The target is the surface antigen domain-containing protein from Tianweitania, or possibly one domain of it.

Target sequence: MSKADDVSVTTASIAGGQPADTQMISDQSTIRNAVSQADLSTLDQTGMAWTNDETGSRGAISSISEYADSGATCRKFVVSRESYNGVSLYDGDACLVNGRDWKMRAFKSM

Starting minibinder: QSLKEILRLIKRIVEIVKKAKKKGKKDYKKIFEEVKDEVKELIRLFKEKGGEGPHIALQLIATEFKNDGMDKSFLRAFKNFFTKILKQQ

The two are predicted to dock like this:
């Protein structure tokens, strides 16, 4: 009968069909949340994994260190991001603002 | 397959590469071939840990190279070498 099965429309409504900038924003939020929630007193020296089911991206976060900058608590880290475009490495920096919210301050290709 | 064995292997990889650079080698492909077996072993060890383990190995080595003053071109070349080996396994 008719071609009622439009897989491309269904796929575009789910993670992986988003524009690249939107996927990066979502991945950065996932990474920031993982960095903010990390317990540095118990973290394995080898680091931790992250996944984003929305985008299908994944990777690892390592070398998290905490420091103060102008009264704000900040964490710098190294992260890998594997997406459909391949694997990339970044230096990241996220800072706690207003006492509760973490913001990604820097996310630079290594 | 302890954390200590993993860190020792990473240190060995970094030292071999640094030694090759100290000797004046500038062909990144030839430099990385000197550590190909060590990189393969590291990937095997991190795959046994599960998850995104091999990415952690890459990040730890790349961080050490960056701390030793390697530039972005070198880091990108190593990342490409590492991920090519990872995909072949």
């Amino acid at each position: 009968m008719s071609k009622a099965d439009d897989v491309s429309v269904t796929t575009a409504s789910i993670a992986g069909g988003q524009p690249a900038d939107t996927q990066m924003i979502s991945d950065q939020s996932t990474i920031r949340n993982a960095v903010s929630q990390a317990d540095l007193s118990t973290l394995d020296q080898t680091g931790m994994a992250w996944t984003n089911d929305e985008t299908g991206s994944r990777g690892a976060i390592s070398s998290i260190s905490e420091y103060a900058d102008s009264g704000a608590t900040c964490r710098k880290f190294v992260v890998s991001r594997e997406s459909y475009n391949g694997v990339s490495l970044y230096d990241g920096d996220a800072c706690l603002v207003n006492g509760r919210d973490w913001k990604m301050r820097a996310f630079k290709s290594m | 397959q302890s954390l200590k064995e993993i860190l020792r292997l990473i240190k060995r990889i970094v030292e071999i590469v640094k030694k090759a650079k100290k000797k004046g080698k500038k062909d990144y492909k030839k430099i990385f071939e000197e550590v190909k077996d060590e990189v393969k072993e590291l990937i095997r060890l991190f795959k046994e840990k599960g998850g995104e383990g091999p990415h952690i190995a890459l990040q730890l080595i790349a961080t050490e190279f960056k701390n030793d003053g390697m530039d972005k071109s070198f880091l990108r070349a190593f990342k490409n070498f590492f991920t090519k080996i990872l995909k072949q396994q």

All structures and outcomes here come from computed predictions, and no affinity has been measured.

The first mutant of the binder is L3E+L58Q+L60I. L58, in helix 3, packs against target L89, while L3 grazes target D44 and T46 and L60 grazes target Q45. By the model, this mutant is far less likely to bind than the starting design, which remains the running best. No reliable pose emerges. Putting a polar amide against target L89 may be costly, but the edits cannot be separated.

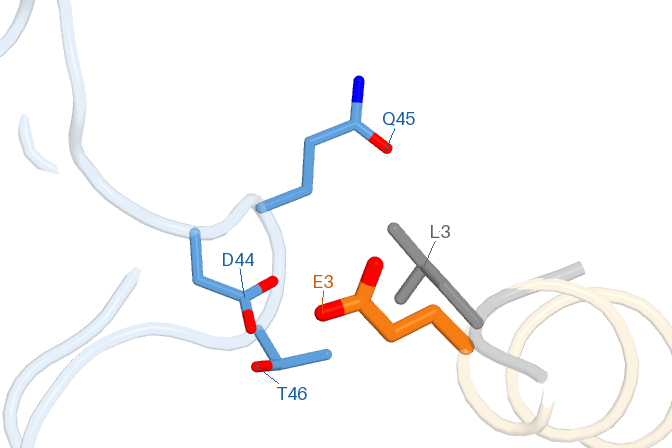
L3E laid onto the earlier design's pose near target D44, Q45 and T46, with the old side chain gray, the new one orange and the target's residues blue. Only one of the repeated predictions is pictured each time, with dashes for its possible hydrogen bonds; the text goes by what most predictions agree on, which may be fewer bonds.

Next is H55T+L75W+T83F. Binder H55, in helix 3, packs and hydrogen-bonds with target S80 and E82. In helix 4, L75 rests on target M110 and T83 on target V87. The calculation strongly disfavors the combination and cannot place it confidently. Threonine may be too short to replace the histidine, and the new aromatic rings may crowd helix 4.

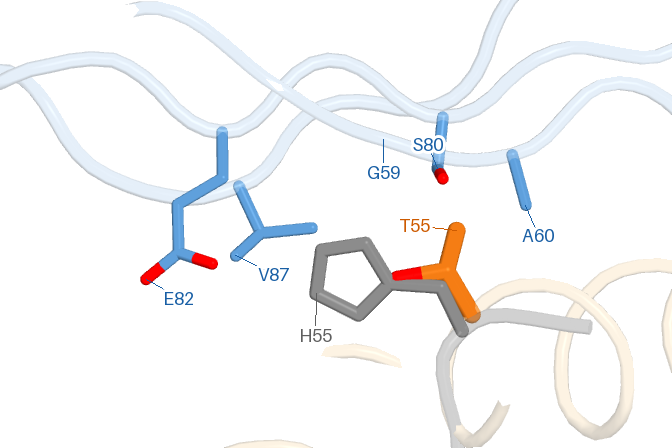
H55T laid onto the earlier design's pose, with target S80, E82 and V87.

K49R+E52T+I56V alters the binder around the loop before helix 3. K49 brushes target D44 and T46, and I56 packs on target T46, G47 and A60. E52, in the loop, lies against target A49, R58 and G59, forming a salt bridge with R58 but sitting near the like charge of target E82.

The mutant is predicted to diminish binding. R49 gains a salt bridge to target D44 and a hydrogen bond to T46, but T52 keeps only target G59 and V56 only target T46. Binder H55 picks up target V87 and loses its hydrogen bond to S80. The losses seem to outweigh the new ion pair.

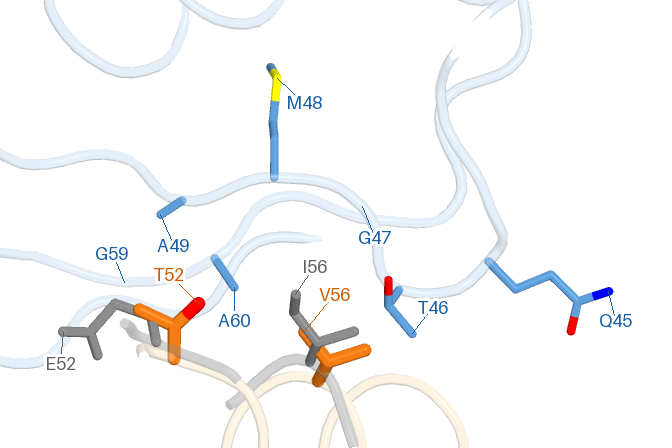
E52T and I56V, with target T46, G47, A49, G59 and A60.

E52F, made alone, puts an aromatic ring in place of the glutamate that pairs with target R58. It is computed to be highly unfavorable. F52 still packs on target A49 and R58, but the salt bridge is gone. Binder H55 also stops packing on target S80, while K66 gains target M110. The ion pair is probably worth more than any relief from repulsion by target E82.

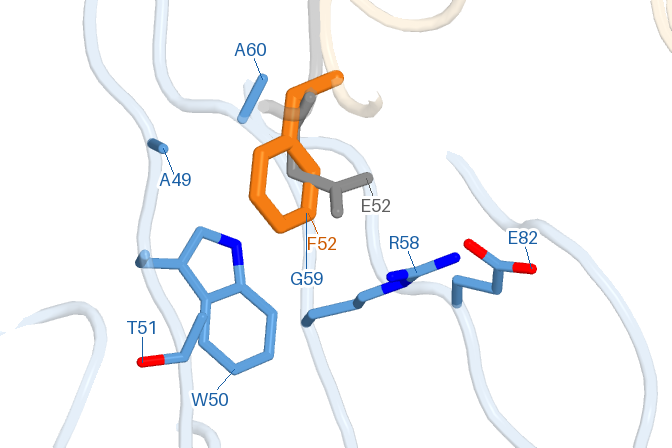
E52F, with target A49, R58, G59 and E82.

H55A trims the binder histidine that hydrogen-bonds to target S80 and E82 down to a methyl group. This single edit leaves the binder much less likely to bind, by the model, and without a dependable pose. The imidazole ring, which supplies both polar contacts and packing surface, appears to anchor the start of helix 3.

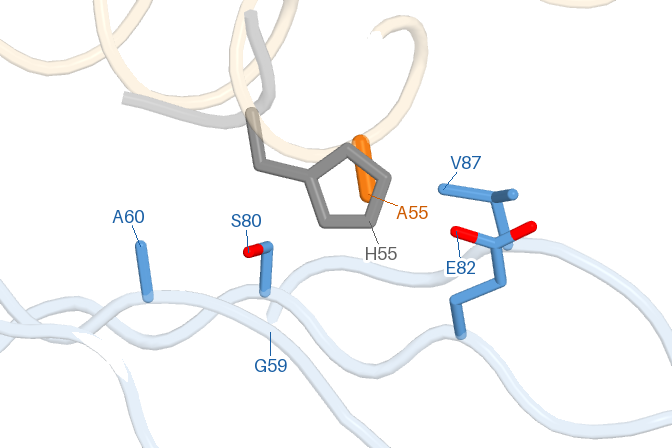
H55A, with target S80, E82 and V87.

In L7P+L60A+K79R, both binder leucines only skim target Q45, while K79, in helix 4, hydrogen-bonds to the backbone of target V87 and packs on L89. The calculation disfavors this mutant. P7 and A60 make no lasting target contact, and R79 keeps the backbone bond but packs on target S88 instead. The cost could lie within the binder, since proline tends to disrupt a helix and alanine offers less packing than leucine.

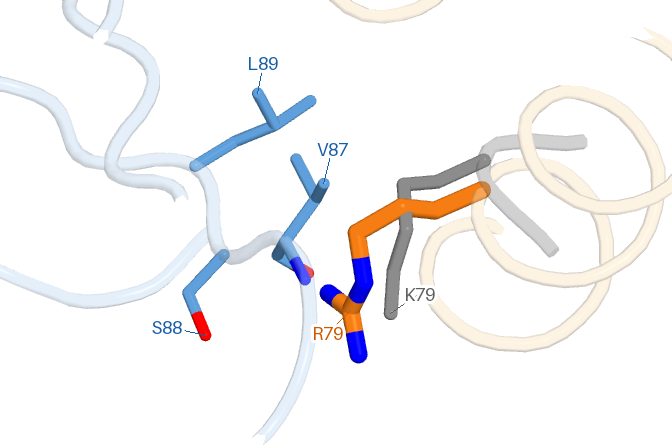
K79R, with target V87, S88 and L89.

Q59M changes a helix 3 residue that sits over the target's strands. The glutamine packs on target A60, V78, V79 and S80, and hydrogen-bonds to the backbone of A60, V78 and S80 and to the side chains of S62 and S80. The edit is predicted to boost binding, and this mutant becomes the running best.

M59 gives up those hydrogen bonds but keeps the packing and extends it to target I61 and S62, while binder H55 gains target V87. A slim, flexible, nonpolar chain probably fits this partly hydrophobic patch well and avoids the cost of stripping water from an amide.

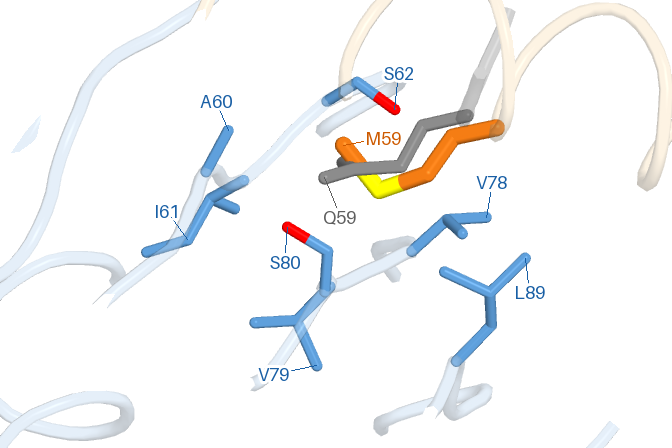
Q59M, with target A60, I61, S62, V78, V79 and S80.

On the Q59M background comes I56S+L58H+R76K. Binder I56 now packs on target T46, A60 and S62, L58 packs on target L89, and R76 has no persistent contact. Binding is predicted to fall sharply, and no pose is trustworthy. The polar replacements at 56 and 58 are likelier causes than the conservative edit at 76.

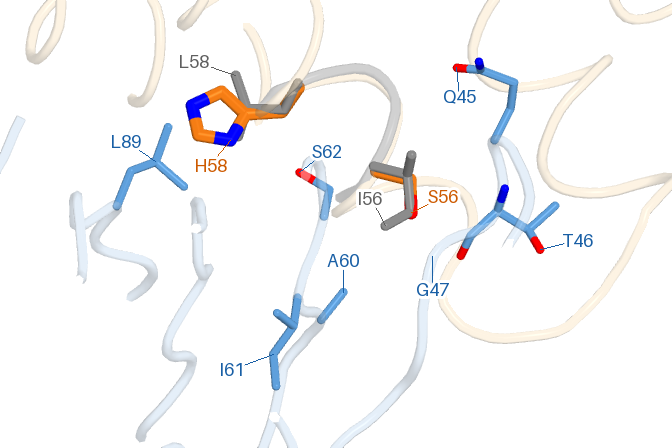
I56S and L58H laid onto the earlier design's pose, with target T46, A60, S62 and L89.

L58N+L60T+K72Y also starts from Q59M. Binder L58 meets target L89, L60 lightly touches target Q45 and S63, and K72 packs on target M110 and hydrogen-bonds to the backbone of S109. The mutant is computed to be very unfavorable, with no settled pose. Glutamine, histidine and asparagine at 58 have all accompanied this result, which suggests a need for a hydrophobic side chain, although none is tested alone.

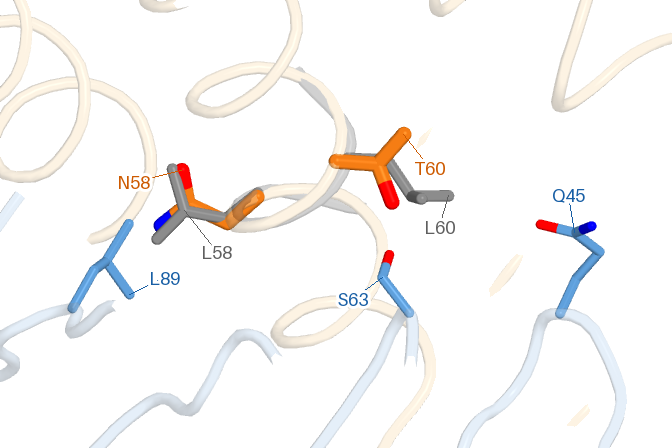
L60T and L58N laid onto the earlier design's pose, with target Q45, S63 and L89.

I56Y enlarges the binder residue lying against target T46, A60 and S62. The calculation disfavors it by a wide margin. Y56 packs on target T46, G47, M48 and A60 and hydrogen-bonds to the backbone of M48 and A49, so the contacts do not explain the drop. The ring may simply fit less comfortably than isoleucine.

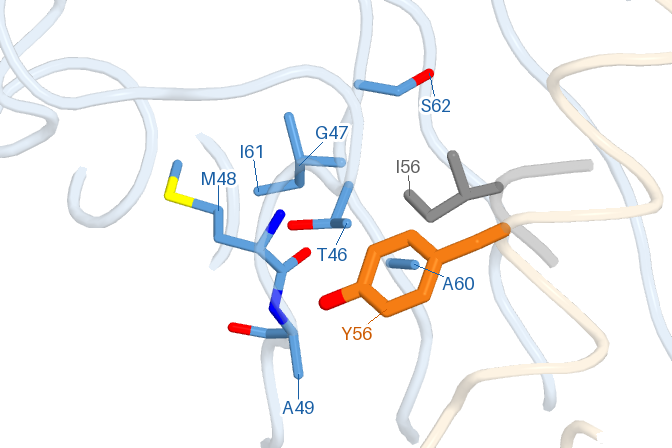
I56Y, with target T46, G47, M48, A49 and A60.

In T63V+K66R+K79T, binder T63 grazes target V78 and M110, K66 forms a salt bridge with target D91, and K79 packs on target V87 and hydrogen-bonds to its backbone. This mutant is more likely to bind than Q59M alone, by the model. It becomes the running best, with all three edits carried forward.

V63 makes the same light contacts, R66 keeps the salt bridge, and T79 packs on target V87 without the hydrogen bond. Binder M59 now reaches target L89, while I56 loses target A60. Valine may suit its nonpolar neighbors, and arginine may engage the carboxylate better, but no single edit can be credited.

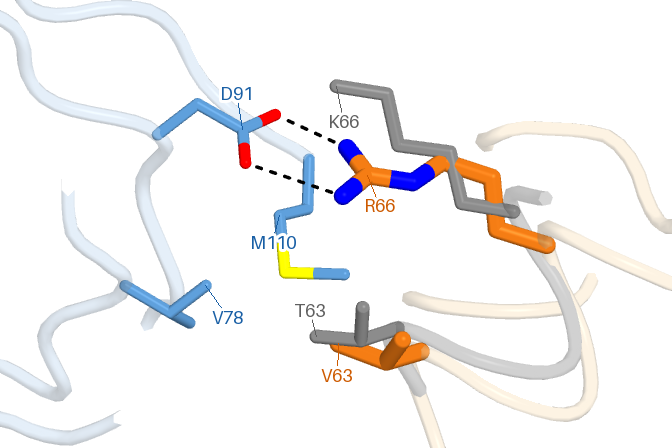
K66R and T63V, with target V78, D91 and M110.

M59F replaces the binder methionine that now spans target A60 to S62, V78 to S80, and L89. It is predicted to diminish binding greatly, and the model finds no convincing pose. Hydrophobicity alone is evidently not enough, and a rigid ring probably cannot follow the surface as methionine does.

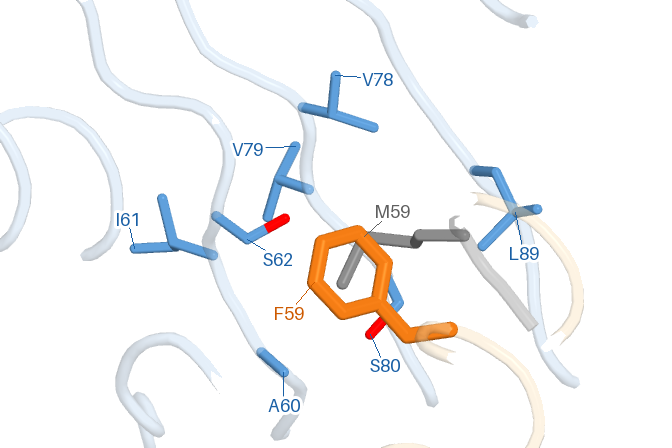
M59F, with target A60, I61, S62, V78, S80 and L89.

The next mutant is H55N+K72F+L75Y. In the running best, H55 hydrogen-bonds to target S80 and packs on S80, E82 and V87, while K72 and L75 both lie against target M110. The calculation comes out heavily against it. N55 makes only a hydrogen bond to target E82, F72 shifts to target S109, and Y75 stays on M110. Binder M59 loses target S62 and T83 loses target V87, despite added packing by I56 and V63. Asparagine seems to offer the histidine's polarity without its packing.

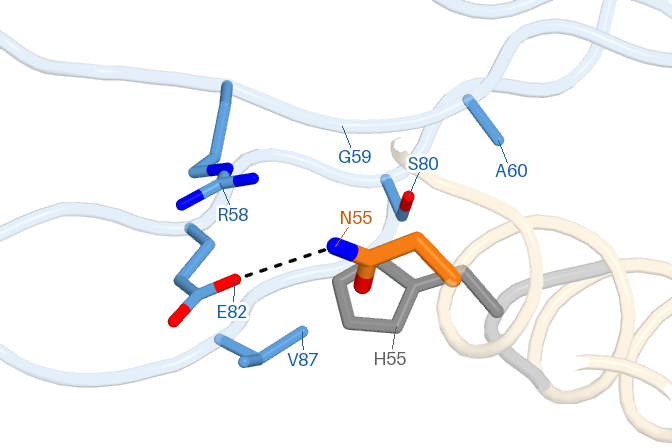
H55N, with target S80, E82 and V87.

E52F+H55A+M59L changes the binder's salt bridge partner for target R58, the histidine on target S80 and the methionine over the strands. By the model, binding becomes far less likely. F52 has no stable contact, A55 hardly reaches target S80, and L59 keeps much of the packing but misses target S62 and L89. E52F and H55A were each very costly alone, so this says little about leucine at 59.

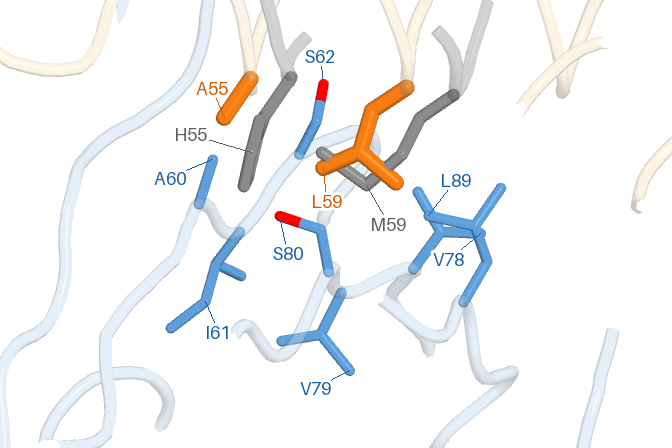
M59L and H55A, with target A60, I61, S62, V78, S80 and L89.

H55A+I56Y+T83N edits binder residues that touch target S80, E82 and V87 (H55), T46 and G47 (I56), and V87 (T83). It is computed to be strongly unfavorable. A55 has a backbone-mediated hydrogen bond with target S80, Y56 bonds to target T46, and N83 to the backbone of target V87. However, binder E52, K72 and T79 all lose packing. The new hydrogen bonds apparently cannot offset two edits that were each disfavored alone.

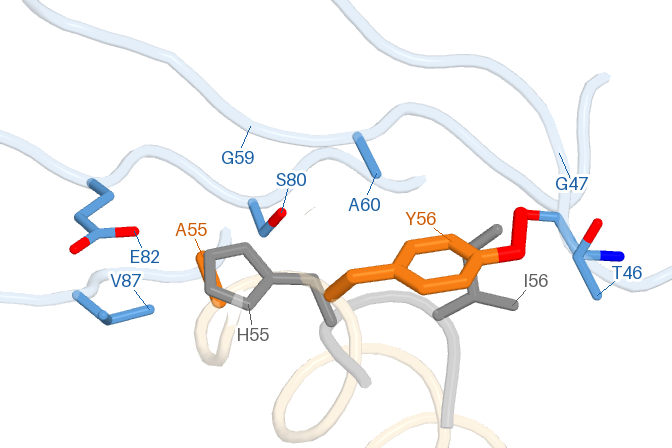
H55A and I56Y, with target T46, G47, A60, S80, E82 and V87.

In L3V+I56F+K72E, binder L3 has no regular target contact, I56 packs on target T46 and G47, and K72 on target M110. The mutant is predicted to diminish binding. V3 stays clear of the target, E72 still meets M110, and F56 packs on target Q45, T46 and S62, while binder M59 loses target L89. A ring at 56 may again disturb the fit of helix 3, though the charge reversal at 72 could also contribute.

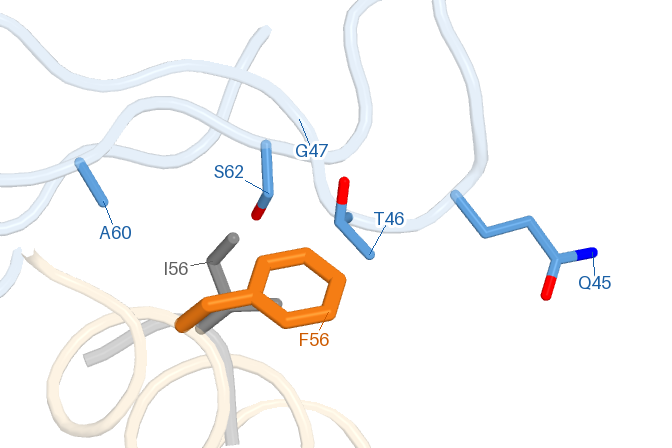
I56F, with target Q45, T46, G47 and S62.

E52M+M59Y+T83L replaces the binder glutamate paired with target R58, the methionine across the strands and the threonine on target V87. The calculation strongly disfavors it and yields no credible pose. Losing the charge at 52 and adding a ring at 59 both echo earlier costly single edits, and either could account for the result.

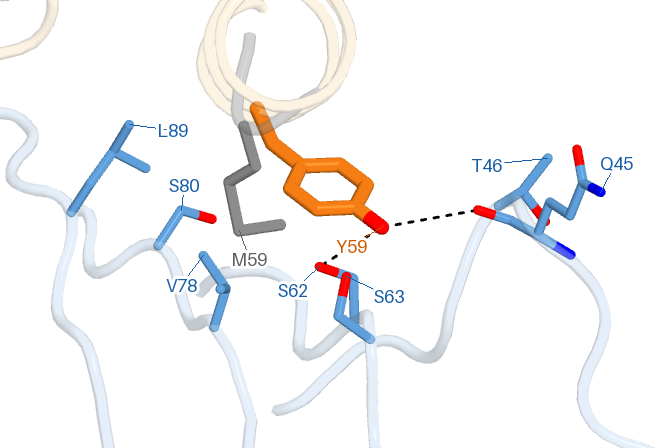
M59Y, with target S62, V78, S80 and L89.

The best design overall is Q59M+T63V+K66R+K79T. It is predicted to bind far better than the starting design, and its modelled interface is confident.

Final sequence: QSLKEILRLIKRIVEIVKKAKKKGKKDYKKIFEEVKDEVKELIRLFKEKGGEGPHIALMLIAVEFRNDGMDKSFLRAFTNFFTKILKQQ

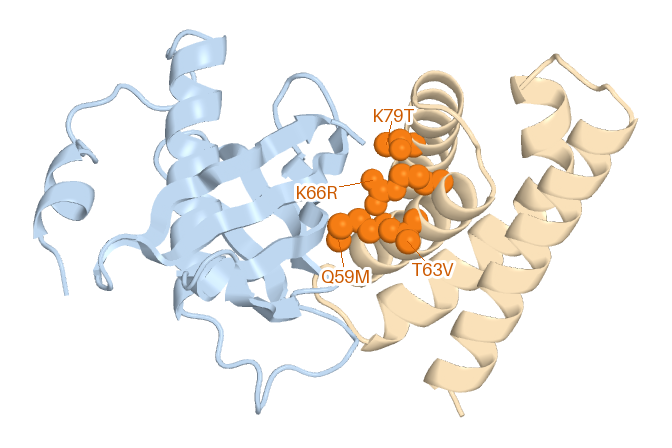
The whole final complex, with the target pale blue, the binder pale orange and the side chains that differ from the start as orange spheres.

For this target, the predictions favor a binder whose helix 3 lies across the strands, with a flexible, nonpolar methionine at 59 covering target A60 to S62, V78 to S80, and L89. They also favor histidine at 55, to hydrogen-bond and pack at target S80, and an acidic residue at 52, to pair with target R58. Isoleucine at 56 suits target T46 and G47. On weaker evidence from combined edits, position 58 should stay hydrophobic against target L89.

Around that center, the favored design has a positive charge at 66 for target D91, with A62, K72 and L75 against target M110 and compact threonines at 79 and 83 against target V87. V63, R66 and T79 are supported only as a set.

The predictions argue against aromatic rings at 56 or 59, a smaller side chain at 55, loss of the charge at 52 and, more tentatively, polar residues at 58. Extra hydrogen bonds do not by themselves improve predicted binding here, and the fit of each side chain appears to matter more.